# Designing a minibinder against a transglycosylase SLT domain protein

The target is a transglycosylase SLT domain-containing protein from Hydrogenovibrio marinus.

Target sequence: MGALIEKCTPPSHWKVMKRLVQVESGGNPLAINVNAPGVQFPKPKNKYQAKQLLRELLSRGYSVDIGLAQINSQHFKQGRDFASRGFKAEDALDPCINLKMGALLISEAYRRHNDNLVAALSVYNTGNPEKGLENGYVEKYIPKK

Starting binder sequence: MTEEEFFRNVLDAAKAAFKGVTEEEARAFWRENRGFLDKMLRKENEAPEGDKLEAMLTILQKAVVKFGAWRRRKRQ

Predicted complex (target, then binder):
């Protein structure tokens, strides 16, 4: 996992991305999580199964977090950031593409929030610069001991 | 990065790591630890552009450790 992060992301992001991947997916490039309660599905064992599951969940209108960095499917809706760049949600199942998307989202949040890394991580998790501090997400990056 | 931007990073990191951290307390930490914090800000600003985000995470981790130790001494 570390070698892939170093291949696919800029050196400025290596430490953050190594931790973020562990926090978000445990290093599973086929991780799929539905942002709705009570949705059950078998875990995909390969990329083909992951693509099939992803297509089914999206066709039902679910919001889904995808891959190593848990890229949210909303980024692929028409007029949204990754759709505007020509990406489809299933592209986020590619480990290298997924890592690049995660690094870009952190960079954009960092710049938008006055070069505040803590705010950027909070936004990555919740869309809000404060809620990720309150819910314990940012703490996972800042060991106090 | 400006001193105010760095202050906000450190304040927010301390809030993530500890309960009840206020801006007033962070300002007191800053006044009593200016030499350390000025050094950390200089290290961030001197870091190559390709290393700035990685340097910031490391610096925030160090600052939060120092904040925790400082806070414990002040509360004795």
């Amino acid at each position: 996992m570390g070698a892939l992060i170093e291949k696919c992301t800029p050196p400025s992001h290596w430490k953050v991305m190594k931790r973020l991947v562990q926090v978000e997916s445990g290093g599973n490039p086929l991780a799929i999580n539905v942002n709705a309660p009570g949705v059950q599905f078998p875990k995909p064992k390969n990329k083909y199964q992951a693509k099939q599951l992803l297509r089914e969940l999206l066709s039902r209108g679910y919001s889904v977090d995808i891959g190593l960095a848990q890229i949210n499917s909303q980024h692929f809706k028409q007029g949204r950031d990754f759709a505007s760049r020509g990406f489809k949600a299933e592209d986020a199942l590619d480990p290298c593409i997924n890592l690049k998307m995660g690094a870009l989202l952190i960079s954009e949040a960092y710049r938008r929030h006055n070069d505040n890394l803590v705010a950027a991580l909070s936004v990555y998790n919740t869309g809000n610069p404060e809620k990720g501090l309150e819910n314990g997400y940012v703490e996972k990056y800042i060991p106090k001991k | 990065m400006t001193e105010e931007e760095f202050f906000r990073n450190v304040l927010d990191a301390a809030k993530a790591a500890f309960k009840g951290v206020t801006e007033e307390e962070a300002r007191a930490f800053w006044r009593e630890n200016r030499g350390f914090l000025d050094k950390m800000l200089r290290k961030e600003n001197e870091a190559p552009e390709g290393d700035k985000l990685e340097a910031m995470l490391t610096i925030l981790q160090k600052a939060v450790v120092k904040f925790g130790a400082w806070r414990r001494r002040k509360r004795q």

Every structure and binding effect described here is a computational prediction, not a measurement.

## The middle and end of binder helix 3

Design 1 makes three mutations in the binder: lysine 15 to valine in helix 1, glutamate 44 to aspartate in helix 2, and methionine 56 to lysine in helix 3. Lys15 and Glu44 only graze the target's Leu133 and Tyr110, respectively, while Met56 rests against its Leu117. This variant is predicted to be a stronger binder than the start, and it becomes the incumbent, the design on which further mutations are made.

Val15 and Asp44 make no lasting contact. Lys56 still meets Leu117 and adds hydrogen bonds to the target's Tyr110 and Asp115 backbone. Its greasy stem and charged tip plausibly suit this mixed surface, although a triple mutation cannot establish which change matters.

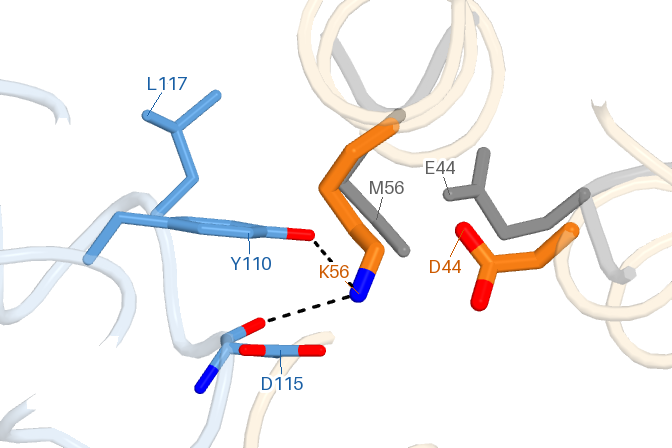
Methionine 56 to lysine and glutamate 44 to aspartate, with target Tyr110, Asp115 and Leu117; old side chains are gray, new ones orange and target residues blue. The close-ups each come from a single predicted structure, whose polar contacts are dashed; the text goes by what most predictions agree on, which may be fewer bonds.

Design 2 changes glutamine 61 to aspartate. This helix 3 glutamine hydrogen-bonds to the target's Lys15 and Tyr141 backbone and lies against its Pro143. According to the prediction, the mutation makes the binder far worse at holding the target, and the incumbent stays. No reliable complex emerges. Aspartate is shorter and cannot donate a hydrogen bond, so it probably loses the link to Tyr141.

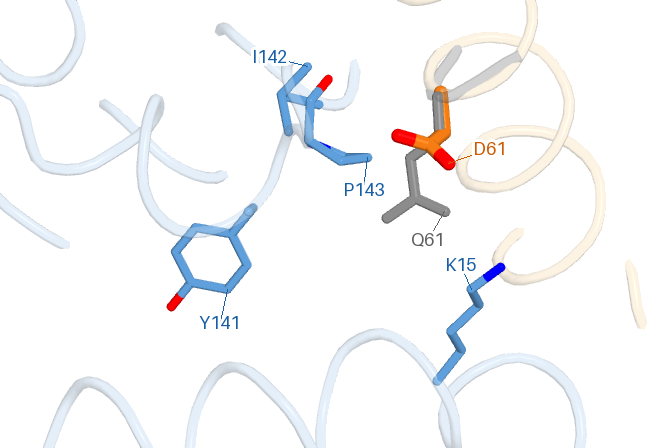
Glutamine 61 to aspartate, laid onto the earlier pose, with target Lys15, Tyr141 and Pro143.

Design 3 changes glycine 68 to arginine, farther along helix 3, where glycine has no lasting contact with the target. Versus the incumbent, it is predicted to bind better, and Arg68 is carried forward. The new side chain lies against the target's Lys145. Added reach may explain the gain, and replacing glycine may also steady the helix.

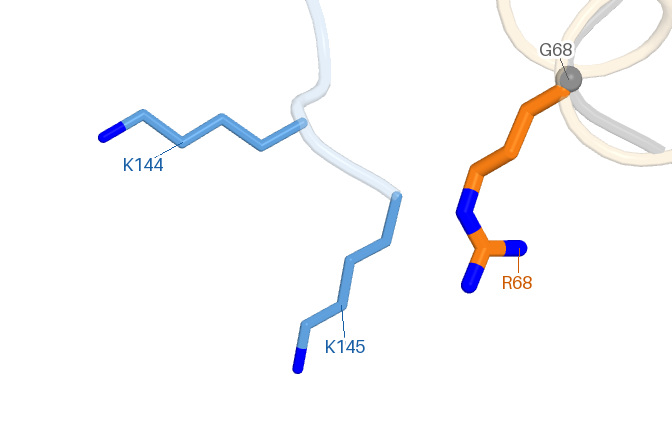
Glycine 68 to arginine, with target Lys144 and Lys145.

## Contacts around target Ser12, Lys15 and Leu117

Design 4 combines alanine 16 to asparagine, glycine 50 to proline and threonine 58 to leucine. Ala16, in helix 1, sits against the target's Val138. Gly50, in a loop, makes a backbone hydrogen bond with target Ser12, and Thr58, in helix 3, hydrogen-bonds to target Lys15. After these mutations, the binder is expected to bind far more loosely, and they are dropped. Its position on the target is uncertain. A polar group against valine, a stiffened loop or the missing threonine hydroxyl could each be responsible.

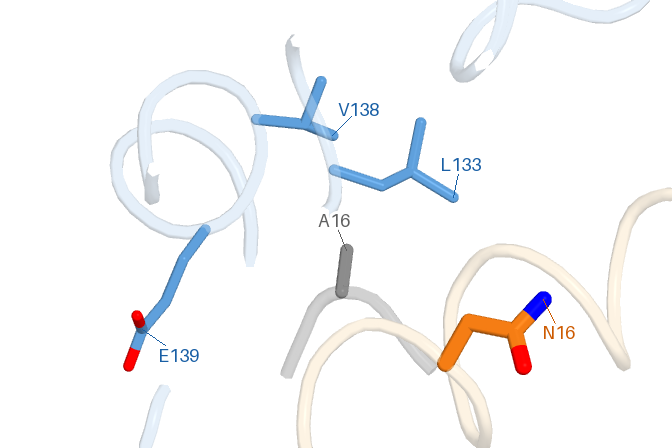
Alanine 16 to asparagine, laid onto the earlier pose, with target Leu133, Val138 and Glu139.

Design 5 changes glutamine 61 to aspartate, now with Arg68 present. The glutamine touches the same target residues as before: Lys15, Tyr141 and Pro143. The model indicates severely impaired binding, so Gln61 stays. This time a complex is obtained, in which Asp61 keeps the Pro143 contact and forms a salt bridge with the target's Arg19, but loses both of glutamine's hydrogen bonds. An attractive charge pair apparently does not repay that loss.

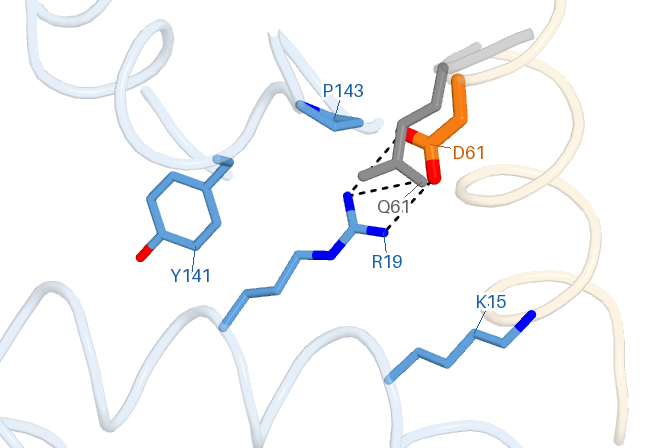
Glutamine 61 to aspartate, with target Lys15, Arg19, Tyr141 and Pro143.

Design 6 changes methionine 1 to threonine, lysine 56 to proline and leucine 60 to glutamine. Met1, at the binder's N-terminus, touches the target's Asp115. Lys56 contacts Tyr110, Leu117 and the Asp115 backbone, while Leu60, a helical turn away, brushes Leu117 and Val118. The variant is predicted to be a much weaker binder than the incumbent and is discarded. It has no dependable pose. Proline is a natural suspect because it disrupts helices and removes the lysine side chain, but its effect is not isolated.

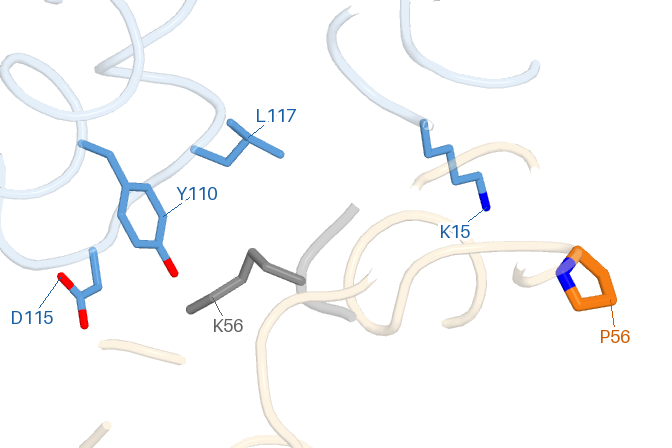
Lysine 56 to proline, laid onto the earlier pose, with target Tyr110, Asp115 and Leu117.

Design 7 returns the binder's valine 15 to lysine. The valine lies at the fringe of the interface, at most skimming the target's Leu133. According to the prediction, the binder is about as good at holding the target as before, and the incumbent keeps Val15. Lysine touches Leu133 just as lightly. This suggests that position 15 contributed little to the gain in design 1.

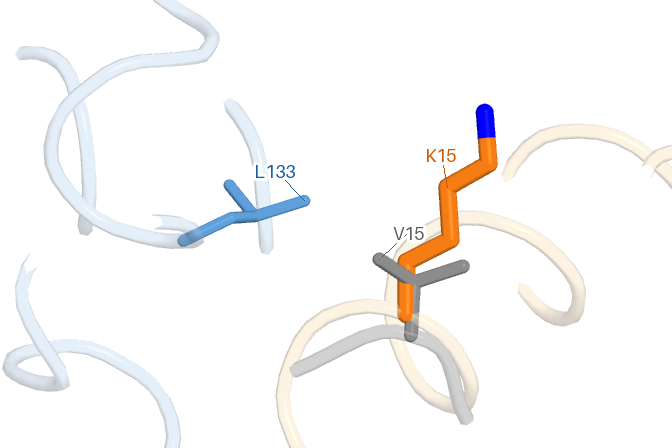
Valine 15 to lysine, with target Leu133.

Design 8 makes three mutations along helix 3: glutamate 54 to histidine, glutamine 61 to valine and valine 65 to aspartate. Glu54 shares a backbone hydrogen bond with the target's Ser12 and leans on its Lys15. Gln61 bonds to Lys15 and Tyr141, and both it and Val65 touch Pro143. Versus the incumbent, the combination is computed to bind far worse and is not kept. The binder cannot be placed with confidence. Valine, like aspartate, lacks the amide of Gln61, though either of the other mutations may also contribute.

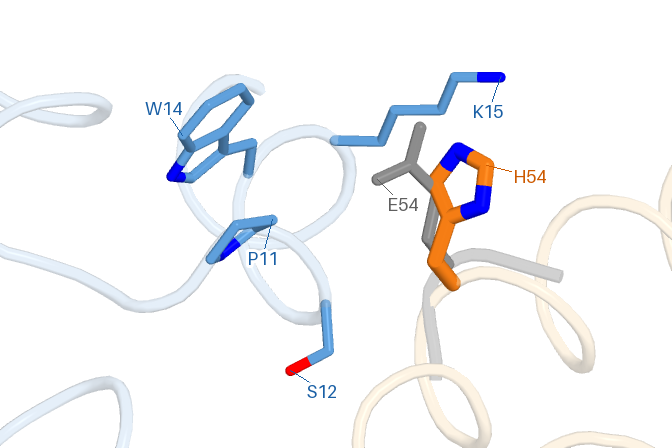
Glutamate 54 to histidine, with target Ser12, Trp14 and Lys15.

## Helix 1 and the two ends of helix 3

Design 9 changes aspartate 12 to glutamate, leucine 53 to phenylalanine and arginine 68 to histidine. Asp12, in helix 1, hydrogen-bonds to the target's Asn116 and touches its Val118. Leu53, early in helix 3, nestles against target His13 and Tyr110, and Arg68 meets Lys145. After these mutations, predicted binding is far looser, and the incumbent stands. No trustworthy arrangement is found. Each replacement keeps some of the original chemistry but alters length or shape, so a poorer fit at any of the three sites is plausible.

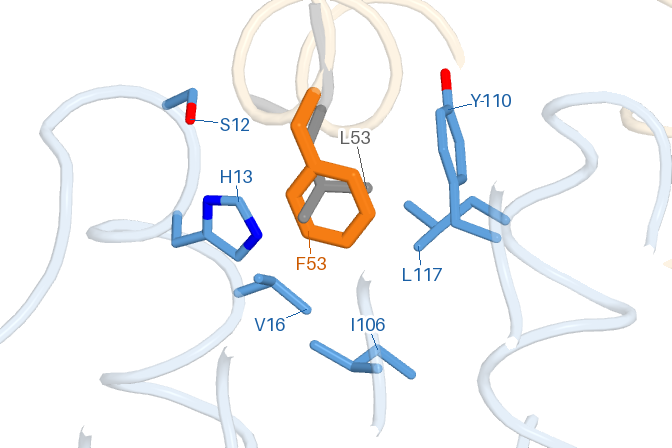
Leucine 53 to phenylalanine, with target His13, Val16, Tyr110 and Leu117.

Design 10 changes only aspartate 12 to tyrosine, at the contact with target Asn116 and Val118. The model gives greatly impaired binding, and Asp12 is retained. Tyr12 makes no persistent contact, and the binder's Lys56 also loses its hydrogen bond to the target's Asp115 backbone. The large ring probably cannot fit where the short carboxylate does, which may unsettle neighboring contacts.

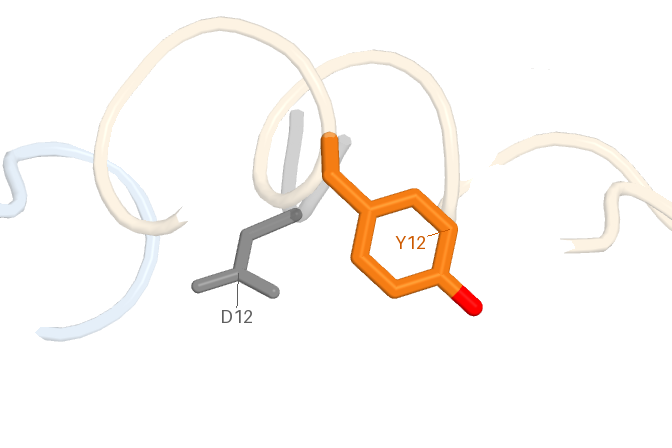
Aspartate 12 to tyrosine, with the old binder laid onto the new pose and no target residue close enough to draw.

Design 11 changes glutamate 54 to tryptophan, beside the target's Ser12 and Lys15. This variant is predicted to be a far weaker binder than the incumbent and is set aside. Its docking is unresolved. The bond to Ser12 uses the backbone and does not itself require glutamate, so the likelier causes are crowding by the ring and loss of a negative charge near Lys15. Both could also apply to the histidine in design 8.

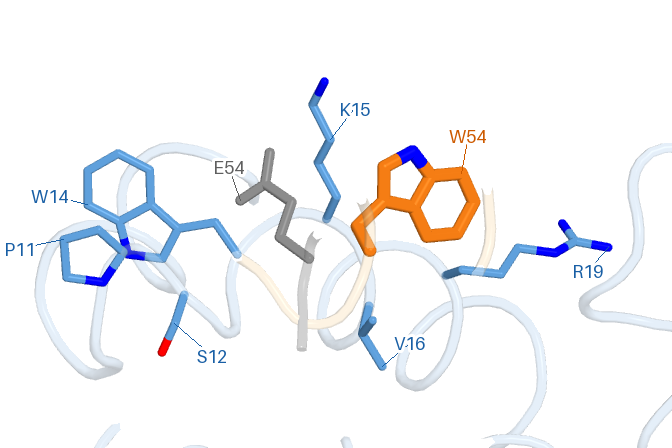
Glutamate 54 to tryptophan, with target Ser12, Lys15 and Arg19.

Design 12 changes valine 65 to tyrosine, replacing a compact side chain that rests on the target's Pro143. According to the prediction, the binder becomes worse at holding the target, so Val65 stays. Tyr65 lies against target Lys145 instead, and the binder's Phe18 picks up a contact with Lys144. These contacts seem not to compensate for the close nonpolar fit at Pro143.

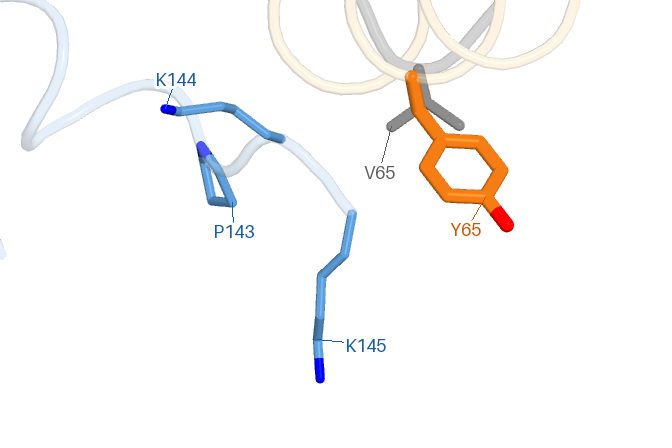
Valine 65 to tyrosine, with target Pro143, Lys144 and Lys145.

## The patch at target His13 and Tyr110, and the loop after binder helix 1

Design 13 changes leucine 53 to asparagine, where the leucine sits against the target's His13 and Tyr110. Versus the incumbent, it is expected to bind far worse and is dropped. The prediction settles on no clear complex. Asparagine resembles leucine in outline, which suggests that the site needs a nonpolar surface as well as a suitable shape.

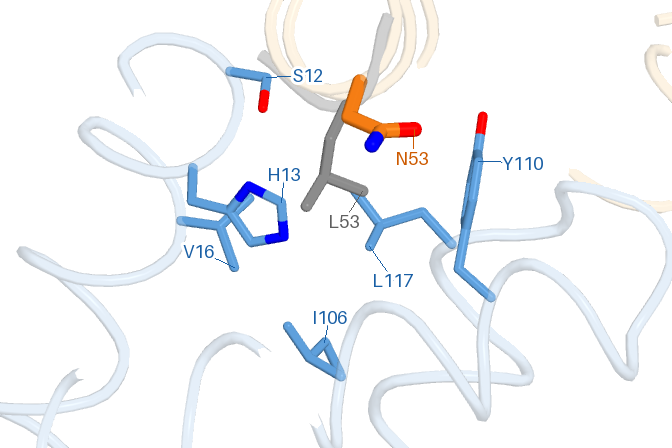
Leucine 53 to asparagine, laid onto the earlier pose, with target His13, Val16, Tyr110 and Leu117.

Design 14 changes the same leucine 53 to glutamine, a longer amide facing the same two target rings. After this mutation, the binder is predicted to bind much more loosely, and Leu53 remains. Again there is no reliable pose. Extra length does not help, which supports the inference that burying a polar group here is costly.

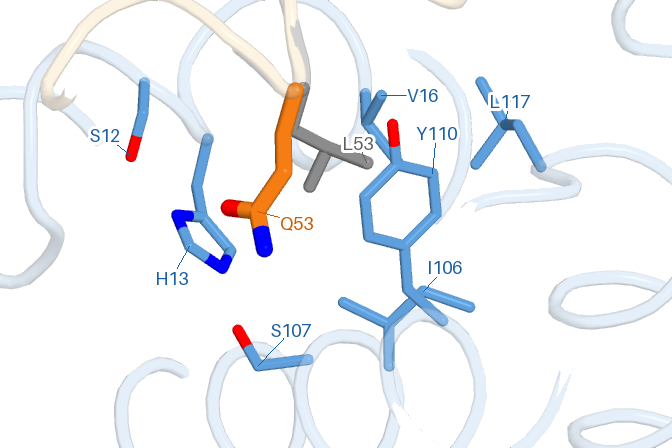
Leucine 53 to glutamine, laid onto the earlier pose, with target His13, Val16, Tyr110 and Leu117.

Design 15 changes phenylalanine 18 to serine in the loop after helix 1. Phe18 touches the target's Lys144 in the starting design but has no stable contact in the incumbent. The model indicates improved binding, and this variant becomes the incumbent.

Ser18 makes no stable contact either, so local contacts do not explain the gain. Elsewhere, the binder's Glu54 gains a hydrogen bond to the backbone of target Lys15, and Arg68 gains one to the backbone of Pro143. Removing the bulky ring may let the binder settle more closely.

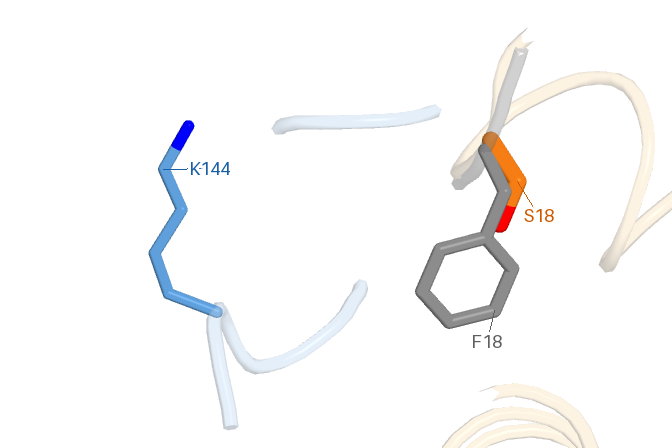
Phenylalanine 18 to serine, with target Lys144.

Design 16 returns lysine 56 to methionine. The lysine lies against the target's Tyr110 and Leu117 and hydrogen-bonds to its Asp115 backbone. The variant is predicted to be a much weaker binder than the incumbent, which keeps Lys56. Methionine holds only the Leu117 contact, and new contacts from the binder's Asn9 and Leu60 do not make up the difference. This single reversal points to the lysine's charged tip as important, and to Lys56 as the likely main source of the gain in design 1.

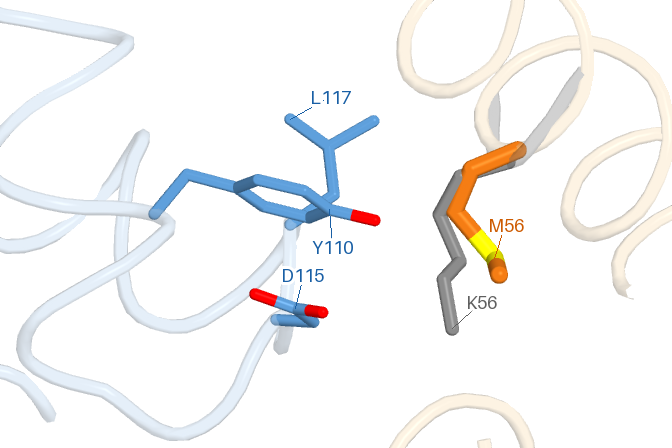
Lysine 56 to methionine, with target Tyr110, Asp115 and Leu117.

Design 17 changes leucine 53 to methionine, leucine 57 to lysine and arginine 68 to asparagine. Both helix 3 leucines touch the target's Val16 and Leu117, with Leu53 also meeting His13 and Tyr110, and Leu57 meeting Lys15. Arg68 hydrogen-bonds to the backbone of target Pro143 and Lys144. According to the prediction, these mutations make the binder far worse at holding the target, and the incumbent is unchanged. The complex is poorly defined. Lys57 would put a charge into a greasy patch beside another lysine, and Asn68 may be too short to reach its partners, but the three effects cannot be separated.

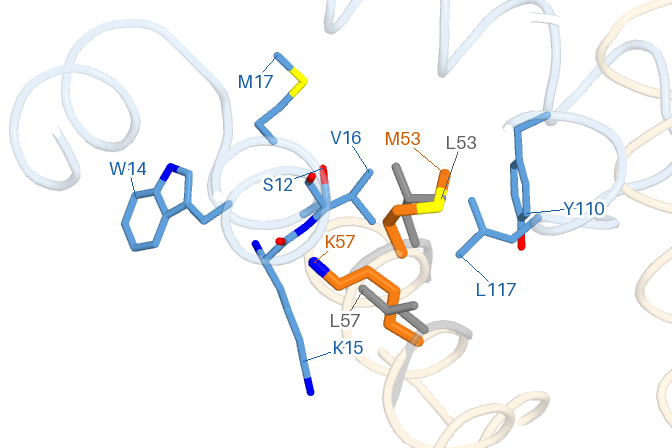
Leucine 53 to methionine and leucine 57 to lysine, laid onto the earlier pose, with target Lys15, Val16, Tyr110 and Leu117.

## The whole interface

The best design is design 15, which carries Val15, Ser18, Asp44, Lys56 and Arg68. It is predicted to bind far better than the start, with a confidently modelled interface.

Final binder sequence: MTEEEFFRNVLDAAVAASKGVTEEEARAFWRENRGFLDKMLRKDNEAPEGDKLEAKLTILQKAVVKFRAWRRRKRQ

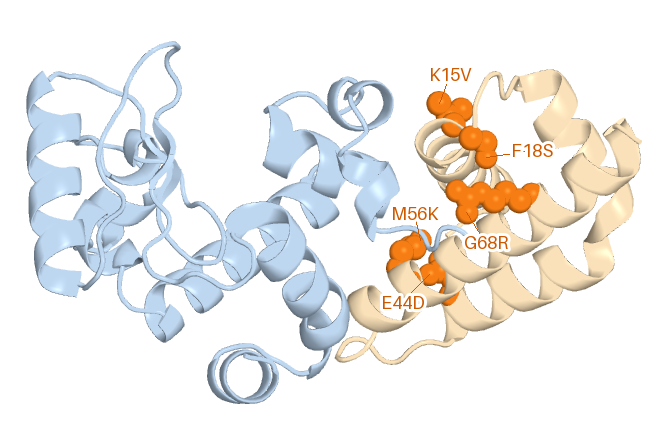
The final complex, with the target pale blue, the binder pale orange and the side chains that differ from the start shown as orange spheres.

The predictions favor a binder whose helix 3 lays nonpolar side chains on the target's His13, Val16, Tyr110 and Leu117. Leucines at binder positions 53 and 57 fill this role, although only position 53 is tested alone. Beside them, position 56 favors lysine, which can lie against Tyr110 and Leu117 while bonding to the Asp115 backbone.

Around this core, the favored side chains are glutamate at 54 near target Lys15, glutamine at 61 to reach the Tyr141 backbone, compact valine at 65 by Pro143, and long arginine at 68 to reach the backbone of Pro143 and Lys144. On helix 1, aspartate at 12 suits the target's Asn116. Binder position 15 accepts either valine or lysine, and position 18 does better with serine than with phenylalanine.

The predictions argue against polar amides at 53, methionine at 56, aspartate at 61 even when it finds a salt bridge, and large aromatic rings at 12, 54 and 65.